The target is a PTS EIIA type-4 domain-containing protein from the Terrabacteria group.

Target sequence: MKNMVLVTHADFARGILTSLDLVLGQVGHVDYVSITAKETIPEIASMIEEKVTGFGGTDPTVVLTDIAGGSTTQAAMQLLGNRRKVYLVTGLNLGLLLEIALLPLGEGEDADKGMLRMAIENSRASMYLVNDLVESQTDTDAPGDLGEL

Starting nanobody, numbered sequentially along its chain: EVQLVESGGGVVQPGGSLRLSCAASGFTSRNSYNYWYRQAAGIERELIAAIRGRTTTYYVDSVKGRFTISRDNSENTMYLQMNSLRAEDTGLYYCARKSVEWFGFRLQVSEPSWGQGTLVTVSS

This is the structural model for those sequences.
């Protein structure tokens, strides 16, 4: 079992959650933080902390941020060293969100990190220039790439 | 509904090898999450290996380099090749499968299917 907190610039988190709802149906244990130009890094970190603690219990929380080099990730990094089980993944997109939503976390830190790395690798593998597959059709059968999300 | 049957367990000496199989019957889907778990006596079931798609794998540190998860060409059967077996590998081994399939705009996700388990005993 796991919780998720999306942390994004502006309304991206709210929007992508509507896509998640359309595709999977209602997904429990999910919350979000939307930032604007007005919040400081410590304020953003406090907002994330409130969402994480709001779930209660002992389940791990995956914090997903939109951009690796932005204030969303910088703020979320402040939660890494706390005693709570928080994992931070950046580069949010719908494919990554779906892969993570379907993971069985809670087996321990090493297993959880391994499962997250697998989800990240799968989501990256689903991003490709489709033109390349069409142009190279004569020398490969690559239906496995199309069997992913 | 998908049913999973494990096979290939048995008694083996330390340093030996076994190959476990997990055969799926009923619905088959290439788009799935596939897992091996093990349970030693008095211990909670632990995830030891996973495969997503054809090549994306996970292994717990205690089996990394010794165990290999794979799927056959039909993708109806999943395998766990276990080499350099140790006494601490003794336990009941379960396969599990979560299928994922597009139905129109919806992604349908099955509840995990579980096998009944196959016993692996590593002893002299």
């Amino acid at each position: 079992m796991k919780n998720m907190v999306l942390v994004t610039h502006a309304d991206f988190a709210r929007g992508i959650l509507t896509s998640l709802d359309l595709v999977l149906g209602q997904v429990g244990h999910v919350d979000y933080v939307s930032i604007t130009a007005k919040e400081t890094i410590p304020e953003i970190a406090s907002m994330i902390e409130e969402k994480v603690t709001g779930f209660g219990g002992t389940d791990p929380t995956v914090v997903l941020t939109d951009i690796a080099g932005g204030s969303t990730t910088q703020a979320a990094m402040q939660l890494l060293g706390n005693r709570r089980k928080v994992y931070l993944v950046t580069g949010l997109n719908l494919g990554l969100l779906l892969e993570i939503a379907l993971l069985p976390l809670g087996e321990g830190e090493d297993a959880d990190k391994g499962m997250l790395r697998m989800a990240i690798e799968n989501s990256r593998a689903s991003m490709y220039l489709v033109n390349d597959l069409v142009e190279s059709q004569t020398d490969t059968d690559a239906p496995g790439d199309l069997g992913e999300l | 509904e998908v049913q999973l049957v494990e096979s290939g367990g048995g008694v083996v000496q330390p340093g030996g090898s076994l190959r476990l199989s997990c055969a799926a019957s009923g619905f088959t889907s290439r788009n799935s999450y596939n897992y091996w778990y093990r349970q030693a006596a008095g211990i909670e079931r632990e995830l030891i290996a996973a495969i997503r798609g054809r090549t994306t794998t996970y292994y717990v540190d205690s089996v990394k380099g010794r165990f290999t998860i794979s799927r056959d060409n039909s993708e109806n059967t999943m395998y766990l090749q276990m080499n350099s077996l140790r006494a601490e590998d003794t336990g009941l081994y379960y396969c599990a499968r979560k299928s994922v399939e597009w139905f129109g705009f919806r992604l349908q996700v099955s509840e995990p299917s579980w096998g009944q388990g196959t016993l692996v005993t590593v002893s002299s």

None of these binders has been made or tested, so all structures and outcomes are predictions.

Our model suggests that changing the binder's arginine 52 to lysine and phenylalanine 105 to leucine hinders recognition of the target. In the starting design, Arg52 in CDR2 forms a salt bridge with target Glu99 and lies against Met118 and Asn122, while Phe105 in CDR3 rests on target Leu22. Lysine keeps the charge and leucine stays hydrophobic, but both alter the shape. The variant cannot be placed reliably, so the cause is unclear, and the starting design remains the current lead.

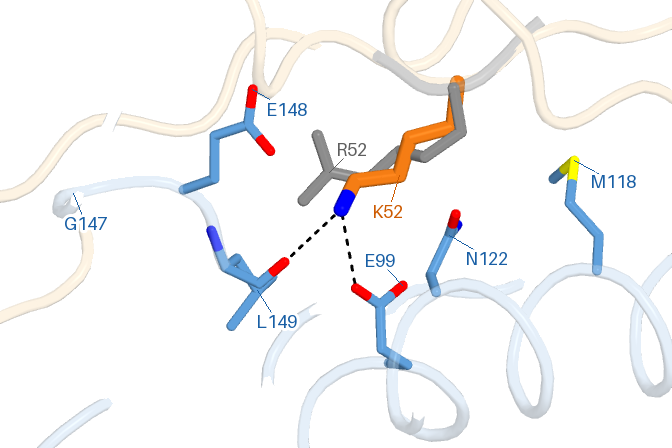
Arginine 52 to lysine near target Glu99, Met118 and Asn122, with the old side chain gray, the new one orange and target residues blue. Here and below, any dashes link polar atoms that lie close in one sampled model; the text counts only contacts that most of the models share.

In our computational screen, changing arginine 30 to glycine and arginine 52 to tyrosine is predicted to weaken binding greatly. Arg30 in CDR1 only grazes target Pro143, whereas Arg52 has a salt bridge that neutral tyrosine cannot reproduce. That makes position 52 the likelier cause, although glycine could also loosen CDR1, and no dependable structure emerges to settle it.

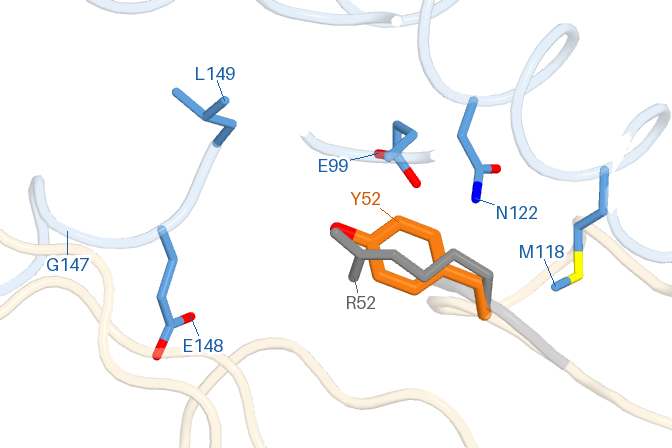
Arginine 52 to tyrosine, with target Glu99, Met118 and Asn122.

What changing tyrosine 58 to arginine and phenylalanine 105 to tyrosine does, basically, is sharply reduce predicted binding. Tyr58 in CDR2 lies across target Ala111, Gly114 and Met115, a helical surface whose small residues leave room for a ring. A charged side chain may suit this nonpolar patch poorly, and the new hydroxyl at 105 may be unwelcome beside target Leu22. The variant's placement is too uncertain to check either idea.

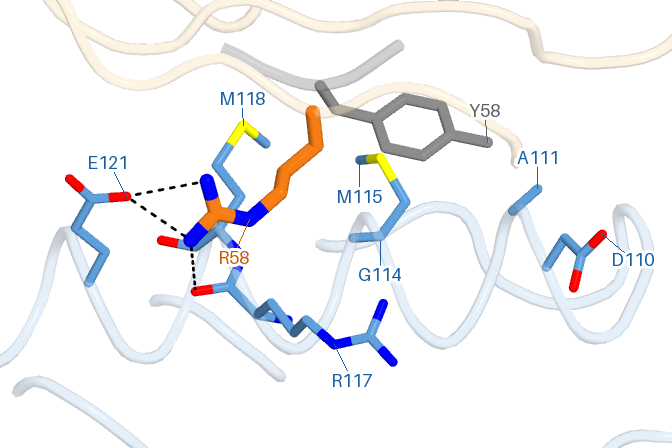
Tyrosine 58 to arginine, beside target Ala111, Gly114 and Met115.

Note: changing threonine 56 to serine and leucine 107 to histidine is expected to weaken the complex severely. In the current lead, Thr56 in CDR2 touches target Met118 and Glu121 and hydrogen-bonds to Asn122. Leu107 in CDR3 makes a backbone-to-backbone hydrogen bond with target Val23 and nestles among Val23, Leu24 and Leu149. Serine lacks a methyl group and histidine is more polar than leucine, so both could cost hydrophobic contact, though no clear binding mode is found.

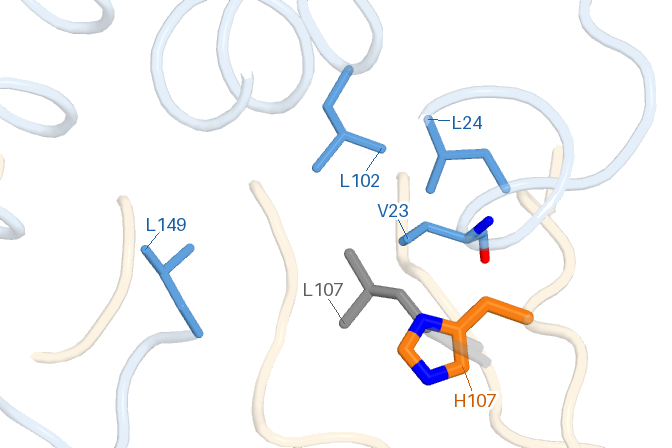
Leucine 107 to histidine, among target Val23, Leu24, Leu102 and Leu149.

Our model suggests that changing arginine 52 to lysine and threonine 56 to valine has little effect on recognition. The binder shifts, with Lys52 keeping the salt bridge to target Glu99 and adding a hydrogen bond to Ser126, while Val56 makes no lasting contact. Binder Tyr33 trades packing against target Leu102 for Glu99 and Leu149, binder Tyr35 moves from Pro104 to Met118, and binder Tyr58 leaves Ala111. Lysine can evidently serve at 52 in this setting, but the current lead stays.

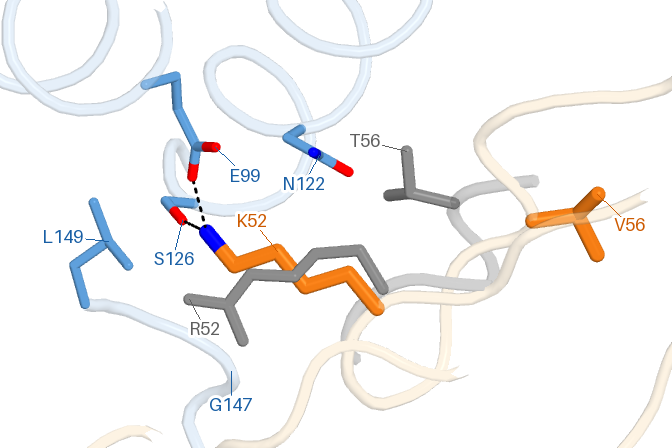
Arginine 52 to lysine and threonine 56 to valine near target Glu99, Asn122 and Ser126, with the old binder overlaid on the new pose.

In our computational screen, changing asparagine 31 to leucine and arginine 52 to valine is predicted to weaken binding substantially. Asn31 in CDR1 sits against target Glu148, and Arg52 pairs with target Glu99. Both changes put a hydrocarbon where a polar group meets an acidic residue. Either mismatch could explain why the variant finds no convincing position.

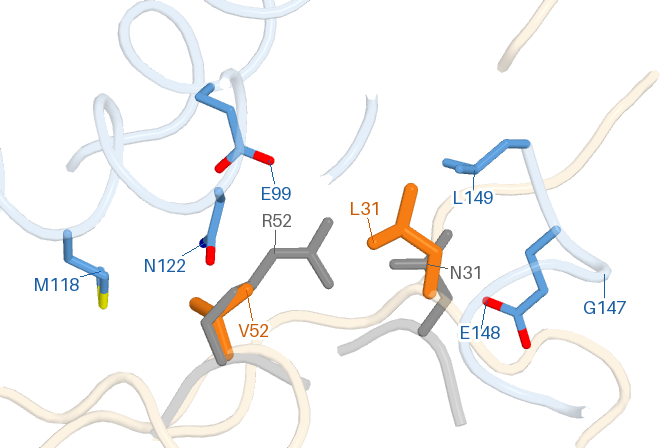
Arginine 52 to valine and asparagine 31 to leucine, with target Glu99, Asn122 and Glu148.

What changing tyrosine 33 to histidine and arginine 106 to lysine does is reduce predicted binding. Tyr33 in CDR1 does two jobs, hydrogen-bonding to target Glu99 and leaning on Leu102, while Arg106 in CDR3 merely brushes target Leu22 and Val23. The shorter histidine may be unable to do both jobs, but the complex is too poorly defined to tell.

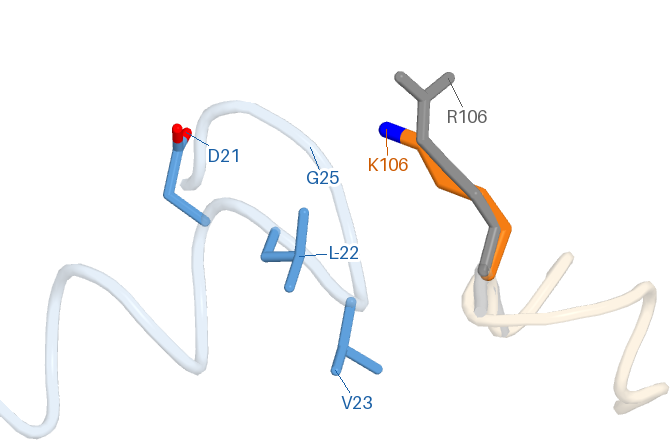
Arginine 106 to lysine, near target Asp21, Leu22 and Val23.

Note: changing asparagine 31 to glycine and tyrosine 58 to histidine is expected to weaken the complex greatly. Glycine removes the side chain that meets target Glu148, and histidine offers target Ala111, Gly114 and Met115 a smaller, more polar ring. No trustworthy arrangement results. Together with the earlier arginine, this hints that position 58 needs nonpolar surface, although neither change comes alone.

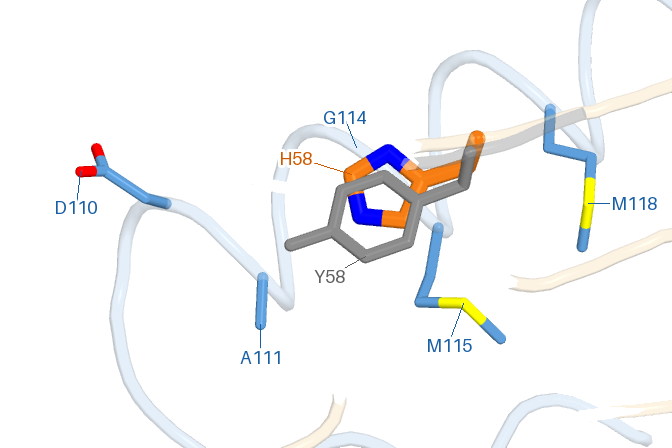
Tyrosine 58 to histidine, facing target Ala111, Gly114 and Met115.

Our model suggests that changing arginine 52 to serine and tyrosine 58 to tryptophan leaves recognition about the same. Ser52 gives up the salt bridge to target Glu99 but hydrogen-bonds to Asn122. Trp58 covers the same target patch as tyrosine and extends to Asp110 and Met118. The broader ring may compensate for the lost charge pair, which is dispensable in this combination. Neither change is carried forward.

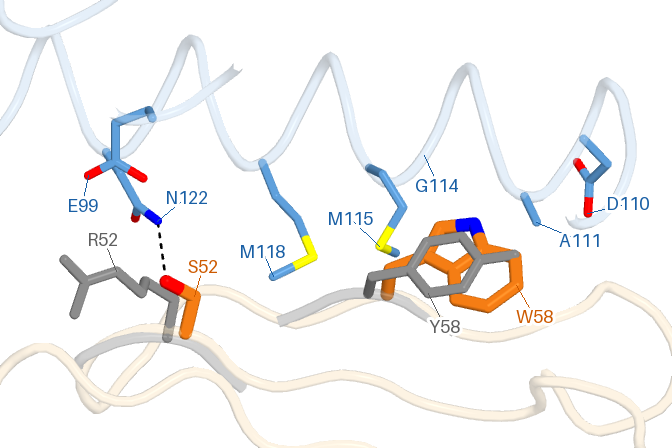
Tyrosine 58 to tryptophan and arginine 52 to serine, with target Glu99, Gly114, Met118 and Asn122.

In our computational screen, changing tyrosine 58 to valine and phenylalanine 105 to methionine is predicted to leave binding roughly unchanged. Val58 meets target Gly114 and Met118, and Met105 still reaches target Leu22. Binder Tyr33, Tyr35 and Val60 pick up target Met118, Met115 and Ala111, respectively, while binder Ala50 and Leu107 lose packing against Met118 and Val23. Hydrophobic side chains without rings seem adequate here when neighbours fill in. The current lead stays.

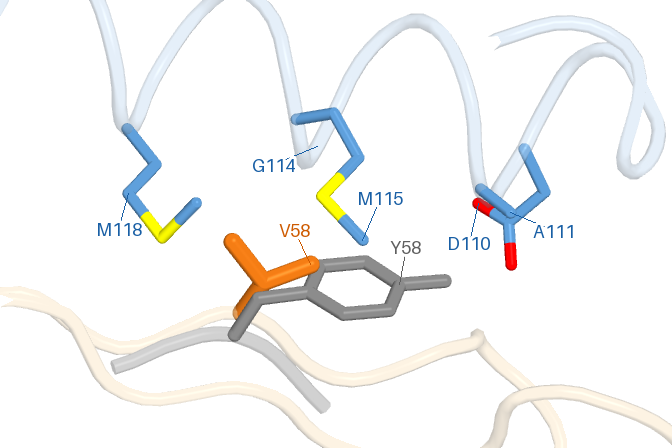
Tyrosine 58 to valine, beside target Gly114, Met115 and Met118.

What changing tyrosine 35 to phenylalanine and arginine 54 to lysine does, basically, is boost predicted binding. Phe35 in CDR1 keeps the contact with target Pro104 without needing a hydroxyl. In CDR2, Arg54 hardly reaches target Gly144, whereas Lys54 settles against Asp145. A positive charge beside this acidic loop residue plausibly helps, though the two effects cannot be separated. Both changes enter the current lead.

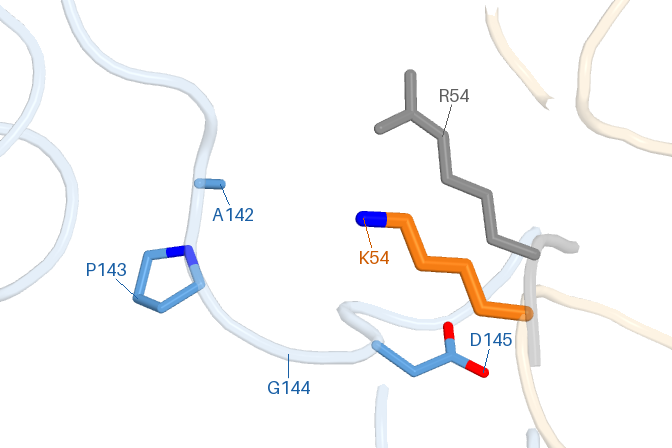
Arginine 54 to lysine, by target Pro143, Gly144 and Asp145.

Note: changing tyrosine 58 to asparagine and arginine 106 to isoleucine is expected to weaken the complex severely. Arg106 only skims the target from Asp21 to Gly25, while Tyr58 covers target Ala111, Gly114 and Met115. The variant has no reliable placement, but small, polar asparagine fits the emerging pattern in which losing hydrophobic surface at 58 accompanies a large predicted loss.

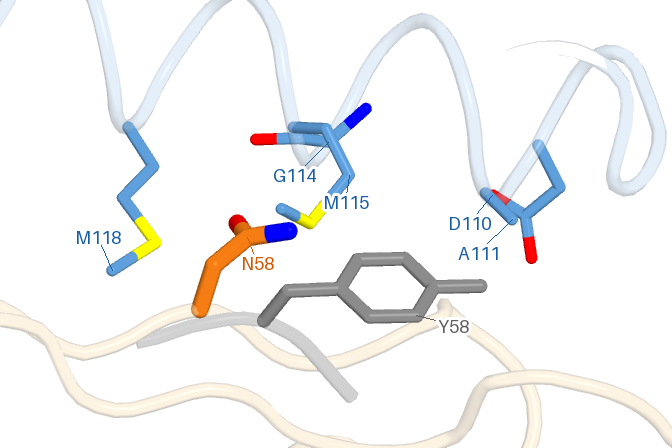
Tyrosine 58 to asparagine, with target Ala111, Gly114 and Met115.

Our model suggests that changing arginine 30 to lysine and threonine 57 to valine does not appreciably affect recognition. Before and after, binder position 30 only grazes target Glu148, and position 57 in CDR2 only grazes target Met118. One change preserves charge and the other shape, at sites that probably contribute little. Neither is kept.

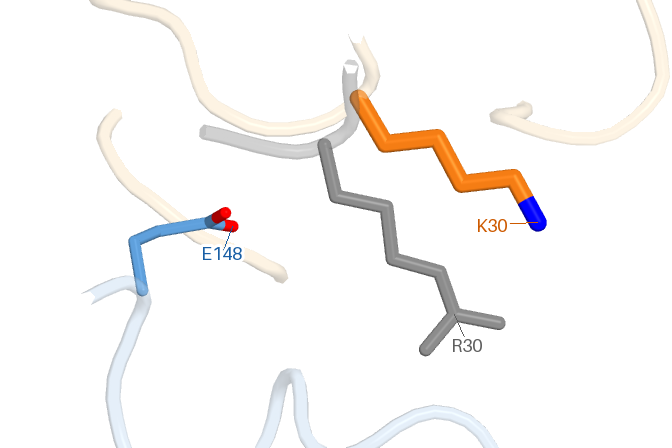
Arginine 30 to lysine, near target Glu148.

In our computational screen, changing threonine 56 to arginine and tyrosine 58 to tryptophan is predicted to strengthen binding. Thr56 in the current lead touches target Met118 and Glu121. The longer Arg56 lies along Glu121 and Asn122, hydrogen-bonding to Asn122 and the backbone of Asp145. Trp58 adds target Asp110 to the patch that tyrosine covers. These gains appear to outweigh lost packing between binder Leu107 and target Val23, and the variant becomes the current lead.

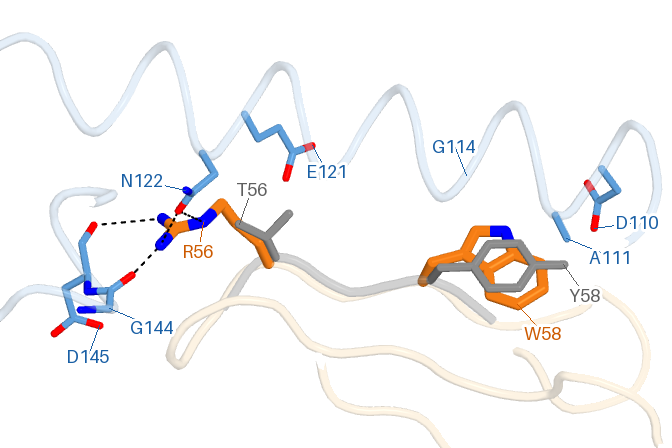
Threonine 56 to arginine and tyrosine 58 to tryptophan, with target Asp110, Gly114, Glu121, Asn122 and Asp145.

What changing arginine 52 to methionine and phenylalanine 105 to tyrosine does is sharply reduce predicted binding. Methionine is long but cannot form the salt bridge with target Glu99, and tyrosine brings a hydroxyl toward target Leu22. No well-defined complex emerges. Losing polar contact at 52 is a plausible cause, but both variants carrying Tyr105 fare badly, so that change may contribute.

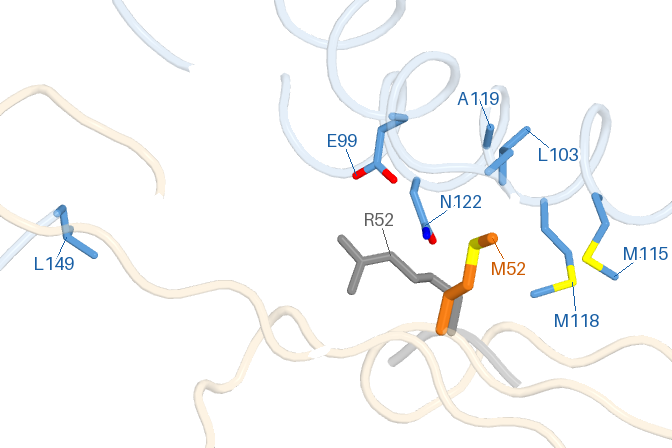
Arginine 52 to methionine, among target Glu99, Met118 and Asn122.

Note: changing isoleucine 51 to valine and leucine 107 to glycine is expected to weaken the complex. Position 51 in CDR2 loses only a faint contact with target Met118. Gly107 keeps the backbone hydrogen bond to target Val23 but has no side chain to offer Leu24 and Leu149, probably the more important loss. Binder Arg56 and Lys98 also lose their hydrogen bonds to the target backbone, and new packing by binder Tyr33 and Lys98 apparently does not compensate.

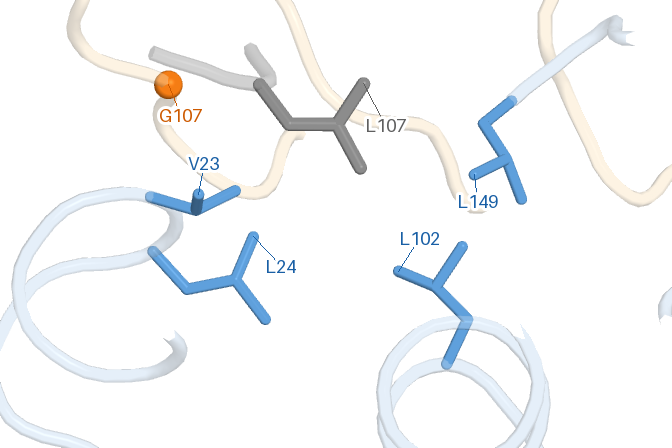
Leucine 107 to glycine, with target Val23, Leu24 and Leu149.

Our model suggests that changing phenylalanine 35 to leucine and arginine 56 to glycine strongly hinders recognition. Leu35 fails to hold the ring's contact with target Pro104. Gly56 gives up arginine's packing and hydrogen bonds, and only brushes target Met118. Binder Asn31 also loses its hydrogen bond to the backbone of target Glu148, and binder Arg52 its packing against Asn122. A new contact from binder Val100 to target Leu102 seems too little to offset these losses.

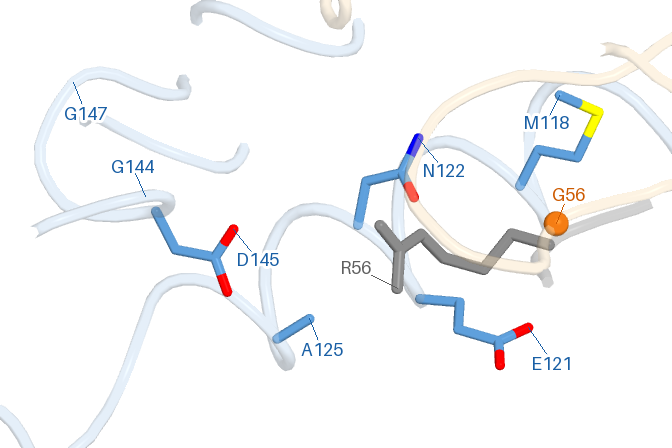
Arginine 56 to glycine, near target Met118, Glu121, Asn122 and Asp145.

In our computational screen, changing phenylalanine 35 to tyrosine and arginine 56 to isoleucine is predicted to strengthen binding. The restored Tyr35 stays on target Pro104. Ile56 forgoes arginine's hydrogen bonds but fits against target Met118, Glu121 and Asn122, suggesting that a branched hydrophobic side chain suits this helix. Elsewhere, binder Lys98 gains packing against target Leu102, and binder Tyr33 loses it against Leu103. Neither change can take sole credit, and both are kept.

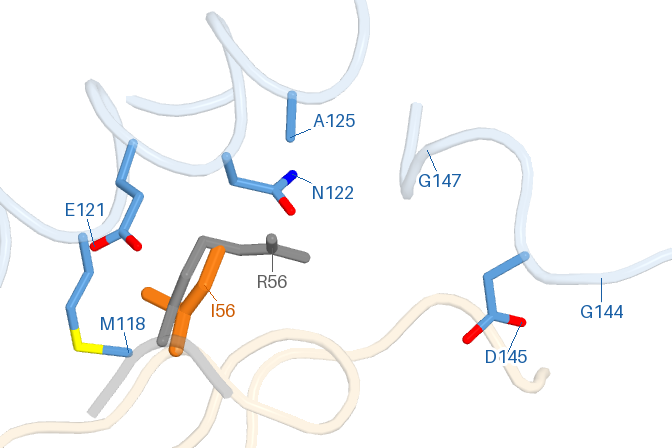
Arginine 56 to isoleucine, near target Met118, Glu121, Asn122 and Asp145.

This last variant is the best overall. It differs from the start by arginine 54 to lysine, threonine 56 to isoleucine and tyrosine 58 to tryptophan. It is predicted to bind far better than the starting design, with moderate confidence in the modelled interface.

Final sequence: EVQLVESGGGVVQPGGSLRLSCAASGFTSRNSYNYWYRQAAGIERELIAAIRGKTITWYVDSVKGRFTISRDNSENTMYLQMNSLRAEDTGLYYCARKSVEWFGFRLQVSEPSWGQGTLVTVSS

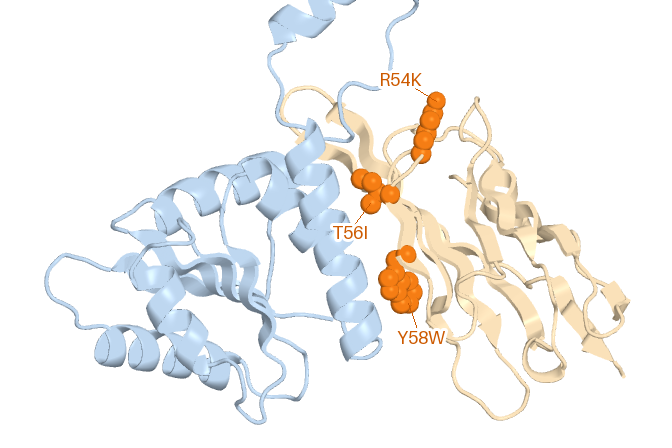
The final complex, with the target pale blue, the binder pale orange and side chains that differ from the start as orange spheres.

The predictions favor a binder whose CDR2 covers the target helix from Asp110 to Asn122 with substantial side chains. The best combination has isoleucine at 56 and tryptophan at 58, supported by Ala50 and framework Leu47 against target Met115. Arginine at 56 and tyrosine or valine at 58 are also workable. At 52, the predictions favor a side chain that makes a polar contact. Arginine pairs with target Glu99 and Glu148 in the final model, while lysine and serine hold up with particular accompanying changes. Lys54 arrives in an improved variant but is not among the main final contacts, so its role is less certain.

Outside CDR2, the favored binder keeps Asn31 against target Glu148, Tyr33 between target Glu99 and Leu102, and tyrosine or phenylalanine at 35 against target Pro104. In CDR3, Lys98 hydrogen-bonds to the backbone of target Leu102, while hydrophobic Trp102, Phe105 and Leu107 cover target Leu22, Val23, Leu24 and Leu149.

The predictions argue against arginine, histidine or asparagine at 58, against tyrosine, valine or methionine at 52, and against histidine or glycine at 107. Very small residues at 56, histidine at 33, leucine at 35, tyrosine at 105 and replacements of Asn31 also appear only in poorer variants. Because every variant carries two changes, these preferences are firmest where several different pairings agree.